# A minibinder against a streptococcal GNAT acetyltransferase

The surface covered by the binder, on a GNAT-family acetyltransferase from Streptococcus, comprised the target's C-terminal strand, its adjacent N-terminal helix, and a neighbouring stretch of sheet and loops. All structures and binding effects described here were computed, and none was measured.

Target sequence: MIETTFGAKAHAFTRYATKKNTVFDRGKLASHVTALPEEYEFHLIDETFYHKCLSKTWSQDLVGNFDDFQHFQDIGLGVVVTKEKQVLAGASSYSAYQGGIEIEIDTHPDFRRQGLAKAVAAKLILECLNRNLYPSWDAHTKASLALAQQLGYELSHEYIAYEIDW

Starting binder, 86 residues: RRIIVYNSPEVVEPIKELIEAFESADGRDIDDLEKLRKILRPLQEKLEELIEKYPHSDYTFAIRAALKVVEKLKREVMEKIRKKKQ

Computed backbone of the complex, before any changes:
Amino acid sequence: MIETTFGAKAHAFTRYATKKNTVFDRGKLASHVTALPEEYEFHLIDETFYHKCLSKTWSQDLVGNFDDFQHFQDIGLGVVVTKEKQVLAGASSYSAYQGGIEIEIDTHPDFRRQGLAKAVAAKLILECLNRNLYPSWDAHTKASLALAQQLGYELSHEYIAYEIDW
Amino acid sequence: RRIIVYNSPEVVEPIKELIEAFESADGRDIDDLEKLRKILRPLQEKLEELIEKYPHSDYTFAIRAALKVVEKLKREVMEKIRKKKQ
Repeated sequence: MIETTFGAKAHAFTRYATKKNTVFDRGKLASHVTALPEEYEFHLIDETFYHKCLSKTWSQDLVGNFDDFQHFQDIGLGVVVTKEKQVLAGASSYSAYQGGIEIEIDTHPDFRRQGLAKAVAAKLILECLNRNLYPSWDAHTKASLALAQQLGYELSHEYIAYEIDW
Repeated sequence: RRIIVYNSPEVVEPIKELIEAFESADGRDIDDLEKLRKILRPLQEKLEELIEKYPHSDYTFAIRAALKVVEKLKREVMEKIRKKKQ
């Protein structure tokens, strides 16, 4: 269906859906946040960080599905982790809806594998719980799924999705 | 532009129509903008219906992702129409 309809515009990929009923361990999440050294700081995404994220290819998806900062401020939610005022990673709403968000997590390419993604994701999850929002995690890689599992999510199923470029 | 879809006739056909209309549209032509609006409104309603009827479906992320794109495109088109009618 999709391949015959869209031809070369369509690119199939596997996604890993997690269960939508996770009960999180707040203490464990908090421990992931505090595991980073003190020079790392967490910030809710405000107007300054919104534009910083949007200005870079590696981080633009943290905020890029919103029309402008006002739209993000009204319905979005995101956290960045910084060192010496440089944004190194973020976890944010890819999309927001009544009762929840779909999580986006991105890490600066030079700072991967340092626990930043886990810590900033844990911080965002805690912020969601404080606001009675469900932090939905739909992973696009096995590495993302593994990270979700460390934070308490469980795999529900795999499915094929299509990205249409036009 | 980019949109994520799952393989369902209910979603695939109107998205095909939307893409074809956007690729042929002159964004300064009010008739082209109204054509886009007439495609976007029912597509948005269909995606909202699927989310409401199946809030925990296998494809919930893909449906929500598509809806986000459609909402953004609809707002862009409506703003251009509003400016043309000033």

The binder's first strand paired with the target's Tyr162 to Trp166, its first helix lay against the target's Ile2, Thr5 and Phe6, and its third helix crossed the target's Tyr94 and Tyr97. Each design was made from the best so far, the incumbent, and compared with it.

1. I15V shortened a first-helix residue that touched the target's Phe6. The predicted consequence was that binding held about level, and the incumbent stayed. Valine still reached Phe6, so the missing carbon seemed dispensable.

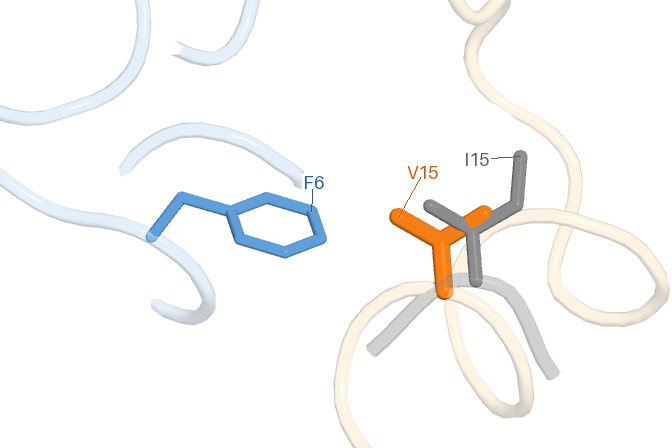
The binder's I15V edit beside the target's Phe6, with the old side chain gray, the new one orange and target residues blue. In every panel, a dashed line is a polar contact in that particular model; the text follows the consensus of the predictions, so the two can differ.

2. V5I enlarged a strand residue that contacted the target's Ile2 and Ile164 and made a backbone hydrogen bond to its Tyr162. The computed effect was an improvement, and this design became the incumbent. Isoleucine kept those interactions and also reached the target's Phe6. It probably filled the hydrophobic space between the target's helix and strand more fully, while retaining the beta branching that suits a strand.

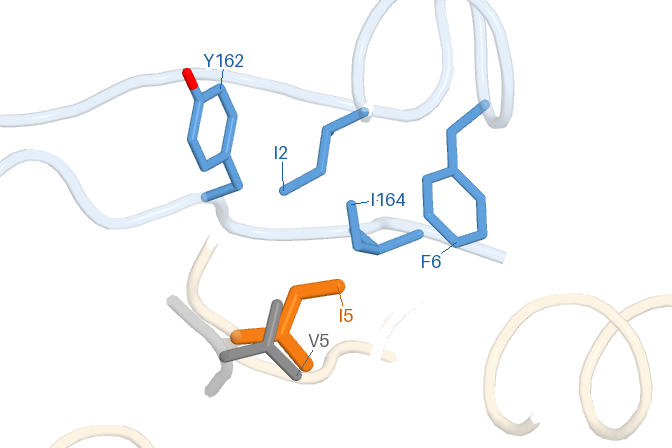
V5I with the target's Ile2, Phe6, Tyr162 and Ile164.

3. I4M/N7V/A62F changed a strand residue lying against the target's Phe13, a loop residue against its Ile2, and a third-helix residue that only grazed its Tyr159. This variant was predicted to bind far worse and was dropped. Met4 and Val7 kept their partners, and Phe62 reached the target's Arg15, Tyr159 and Ala161. However, the binder's Asp58 lost its backbone hydrogen bond to the target's His157, and the binder's Tyr59 left Tyr159. The new ring may have displaced that loop, though no edit was tested alone.

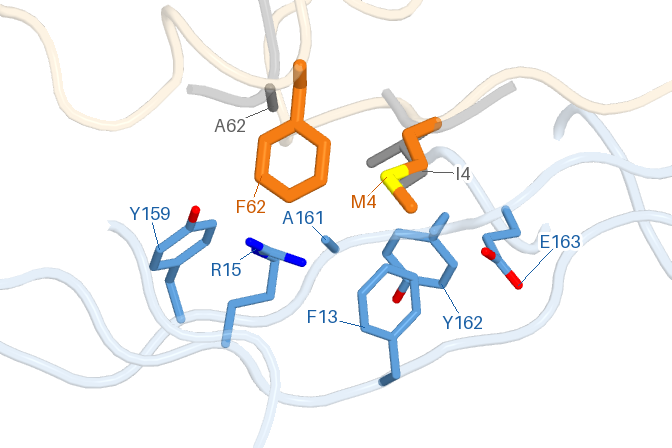
I4M and A62F among target residues including Phe13, Arg15, Tyr159 and Ala161.

4. Y6L/R64H replaced a loop tyrosine that only brushed the target's Ile2 and a third-helix arginine resting on its Tyr97. Following these edits, the modelled complex showed improved binding, and both were carried forward. Leu6 settled against the target's Tyr159 and Ala161, while His64 kept Tyr97 and added the target's Ser95. The binder's Asn7 also gained the target's Tyr162. Leucine plausibly fitted the strand's hydrophobic face better than tyrosine, but either edit could have supplied the gain.

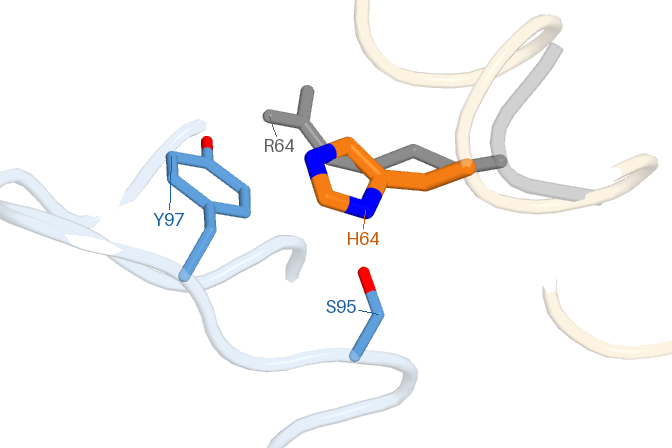
R64H with the target's Ser95 and Tyr97.

5. F61M/K68L altered the third helix, where Phe61 sat among the target's Arg15, Tyr94, Glu102 and Asp138, and Lys68 touched its Asn65 and Ser95. Once these edits were in the sequence, predicted affinity was lower, and the incumbent stood. Met61 lost Arg15, Leu68 exchanged Ser95 for Tyr94, and the binder's Tyr59 came away from the target's His157 and Tyr159. Losing an aromatic face beside arginine could have been costly, although the leucine may have contributed.

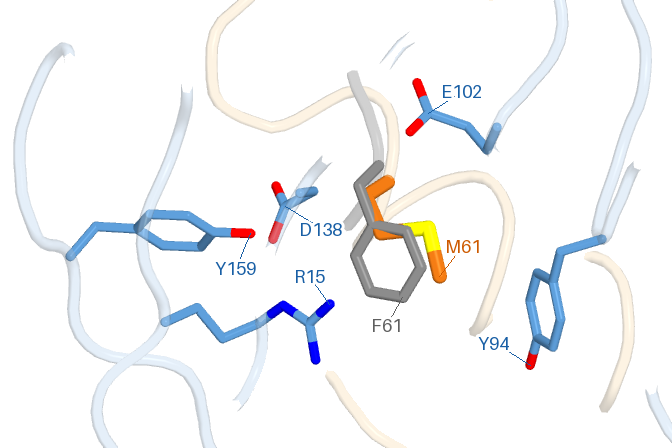
F61M with the target's Arg15, Tyr94, Glu102, Asp138 and Tyr159.

6. R2F/K16V replaced a strand arginine salt-bridged to the target's Glu163 and Asp165, and a first-helix lysine lying against its Thr5 and Phe6. Under these edits the modelled interface became weaker, and neither was kept. Both new residues touched the same partners, but the salt bridges were gone and the binder's Ile5 lost the target's Phe6. A purely hydrophobic ring may have suited the carboxylates poorly, or valine, a weak helix former, may have disturbed the first helix.

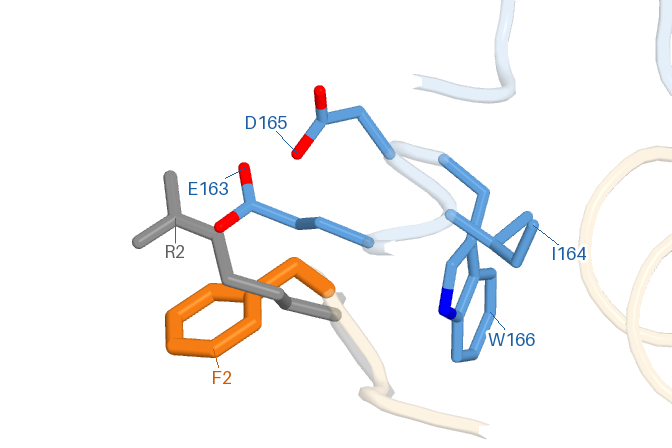
R2F beside the target's Glu163, Ile164, Asp165 and Trp166.

7. R75K changed a third-helix residue that leaned on the target's Asp67 and formed a salt bridge with it. Predicted binding held about steady, so arginine stayed. Lysine kept the bridge without the close packing, suggesting that either positive side chain would serve.

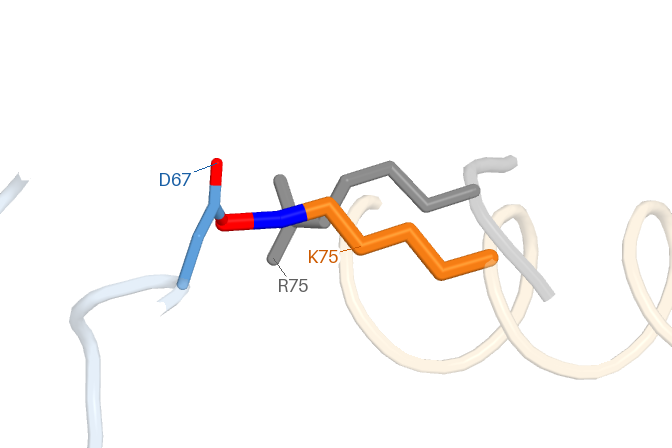
R75K with the target's Asp67.

8. A65W put a large ring in place of a third-helix alanine facing the target's Tyr94. The computed result was an impairment, and the edit was discarded. Tryptophan found no partner beyond Tyr94, while the binder's Arg2 lost its bridge to the target's Asp165 and the binder's Ile19 lost the target's Ile164. The extra bulk probably shifted the binder at a spot with little spare room.

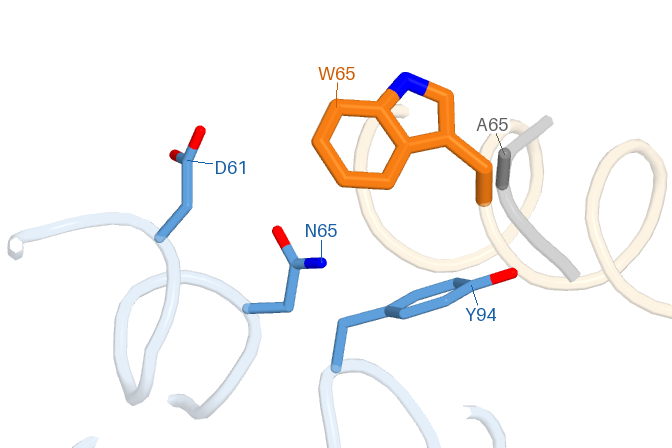
A65W with the target's Asp61, Asn65 and Tyr94.

9. L6F/I15R replaced the loop leucine against the target's Tyr159 and Ala161 and the first-helix isoleucine against its Phe6. This variant was expected to bind far worse, and the incumbent remained. No reliable placement of the binder emerged, so contacts could not explain the result. Putting a charge into a hydrophobic contact was a plausible cause, as was returning a ring to binder position 6.

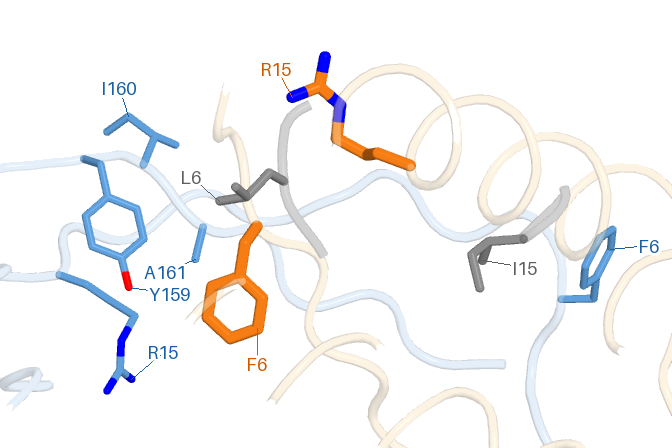
L6F and I15R with target residues including Phe6, Tyr159 and Ala161.

10. L6Y/V12L restored the original tyrosine in place of that same leucine and enlarged a first-helix valine nestled among the target's Met1, Ile2, Thr5 and Phe6. Following these edits, the complex showed impaired binding in the prediction, and both were dropped. Tyr6 only skimmed the target's Ile2 and Ile160, and Leu12 retained only Ile2. Both sites lost packing, so each may have fitted its smaller residue better.

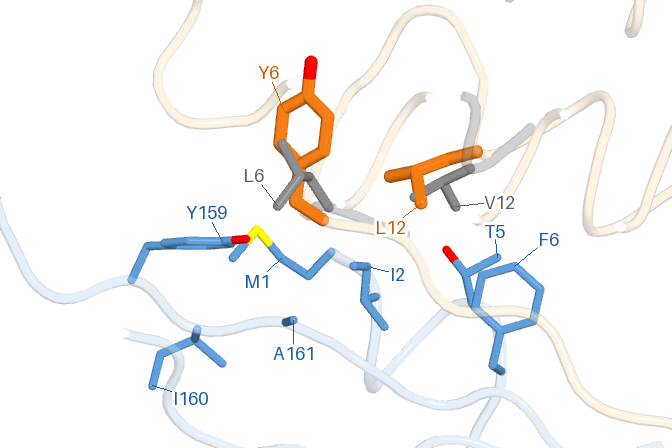
V12L and L6Y with target residues including Met1, Ile2, Thr5, Phe6, Tyr159 and Ala161.

11. R2H changed only the strand arginine bridged to the target's Glu163 and Asp165. With histidine in the sequence, expected affinity was about unchanged, and the incumbent was retained. His2 touched both acids without forming salt bridges. The bridges therefore seemed inessential, at least with a polar replacement, and their loss alone was unlikely to explain design 6.

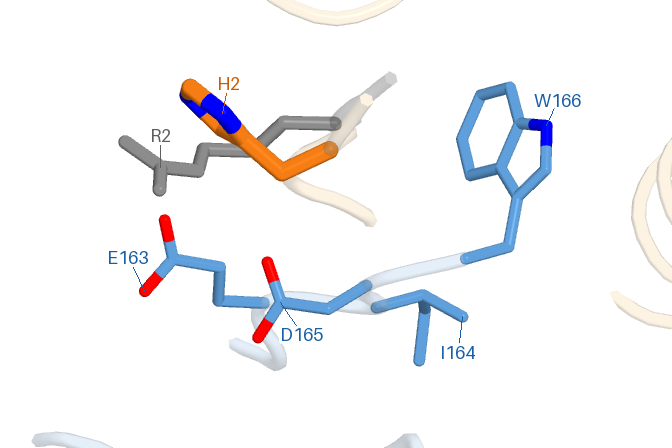
R2H beside the target's Glu163, Ile164, Asp165 and Trp166.

12. R2M/I19S replaced that acid-facing arginine and a first-helix isoleucine touching the target's Phe6, Ile164 and Trp166. Under this pair the interface was predicted to weaken, and the design was set aside. Met2 still lay along the target's Glu163 and Asp165, but Ser19 kept only Trp166, and the binder's Ile5 lost Phe6. A small polar residue in this hydrophobic cluster was the likelier cause, though methionine was not tested alone.

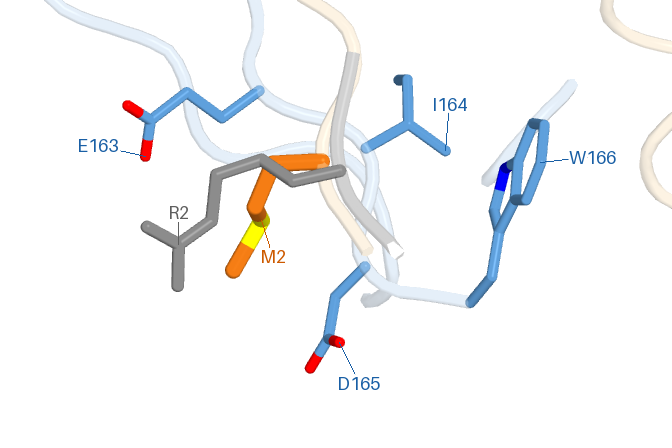
R2M beside the target's Glu163, Ile164, Asp165 and Trp166.

13. K68F replaced the third-helix lysine touching the target's Asn65 and Ser95. In the calculation, binding stayed about the same, and the incumbent held. The ring kept both partners and added the target's Phe66, Ile75 and Ala96. Losses elsewhere may have offset this: the binder's Leu6 left the target's Ala161, and the binder's Thr60 left the target's Tyr97.

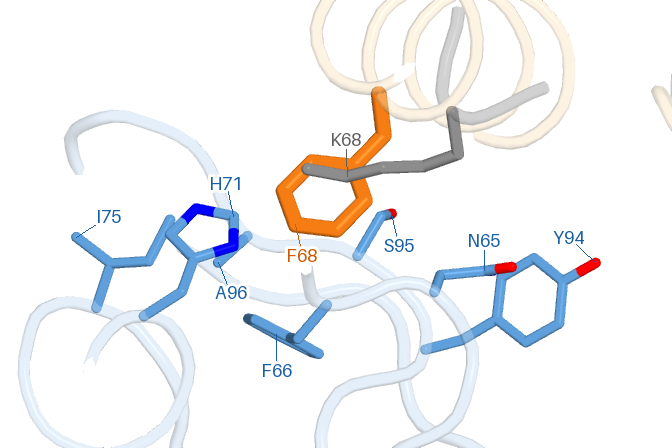
K68F among target residues including Asn65, Phe66, Ile75, Ser95 and Ala96.

14. I5L/A65W changed the strand isoleucine contacting the target's Ile2, Phe6 and Ile164, together with the third-helix alanine facing its Tyr94. The computed effect was a large impairment, and neither edit survived. Leu5 kept the backbone hydrogen bond to the target's Tyr162 but lost Ile2, and Trp65 again touched only Tyr94. Tryptophan alone had done less predicted harm, so leucine probably added to it, perhaps through its different branching.

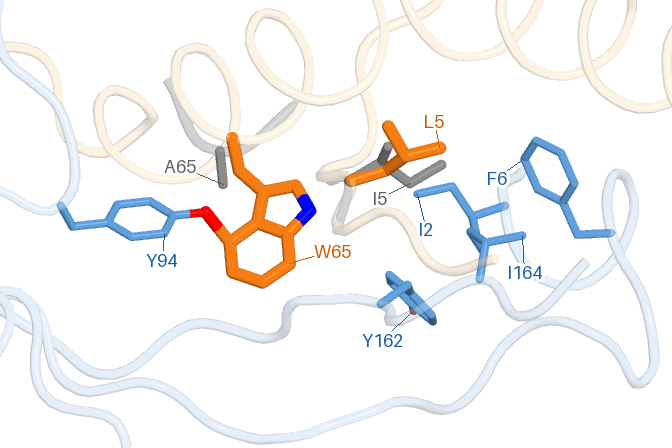
I5L and A65W with the target's Ile2, Phe6, Tyr94, Tyr162 and Ile164.

15. S57G/A62V/K68F changed a loop serine that scarcely met the target's Lys20, the alanine grazing its Tyr159, and the lysine against its Asn65 and Ser95. This variant was predicted to bind better and became the incumbent. Gly57 remained marginal, Val62 made firm contact with Tyr159, and Phe68 lay among the target's Asn65, Phe66, His71, Ile75, Ser95 and Ala96. The binder's Asp58 also regained a backbone hydrogen bond to the target's His157. Since K68F alone had been neutral, the gain presumably required valine's modest added bulk, glycine's flexibility or both, possibly together with the ring.

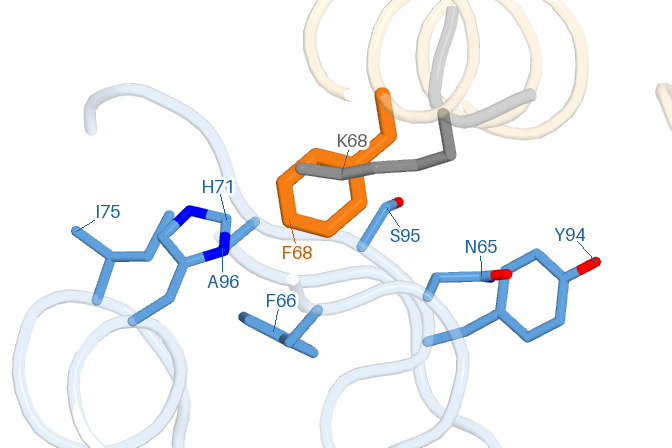
K68F among target residues including Asn65, Phe66, His71, Ile75, Ser95 and Ala96.

Design 15 was the best overall. It carried V5I/Y6L/S57G/A62V/R64H/K68F, had a confidently modelled interface, and was predicted to bind far better than the start.

Final binder: RRIIILNSPEVVEPIKELIEAFESADGRDIDDLEKLRKILRPLQEKLEELIEKYPHGDYTFVIHAALFVVEKLKREVMEKIRKKKQ

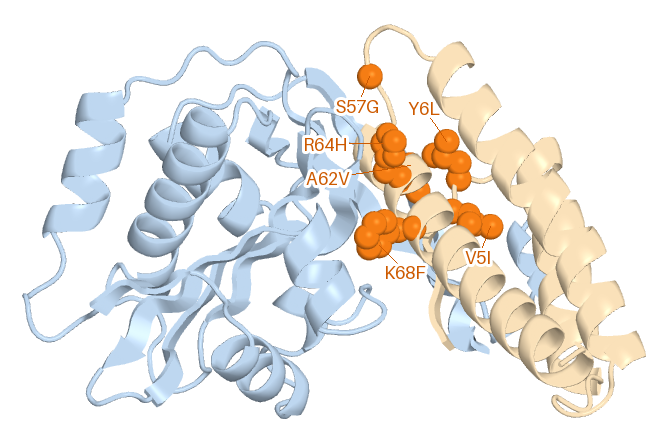
The final complex, with the target pale blue, the binder pale orange and side chains that differ from the start as orange spheres.

The predictions favored a binder strand paired with the target's Tyr162 to Trp166, backed by closely fitting aliphatic residues around the target's Ile2, Phe6 and Ile164. That meant isoleucine at binder position 5 and, on less direct evidence, valine at 12 and isoleucine at 19; either served at 15. The target's Tyr159 appeared to suit leucine at binder position 6 and valine at 62.

Elsewhere on the binder, the favored designs had phenylalanine at 61 beside the target's Arg15, alanine at 65 against its Tyr94, and histidine at 64 against its Tyr97. Phenylalanine at 68 and glycine at 57 were favored only in combination with Val62. Binder positions facing the target's acids were more tolerant, accepting arginine or histidine at 2 and arginine or lysine at 75.

The clearest thing to avoid was tryptophan at binder position 65. From combined edits, the predictions also argued against rings at 6 and 62, leucine at 5 and 12, and charged or small polar residues at 15 and 19.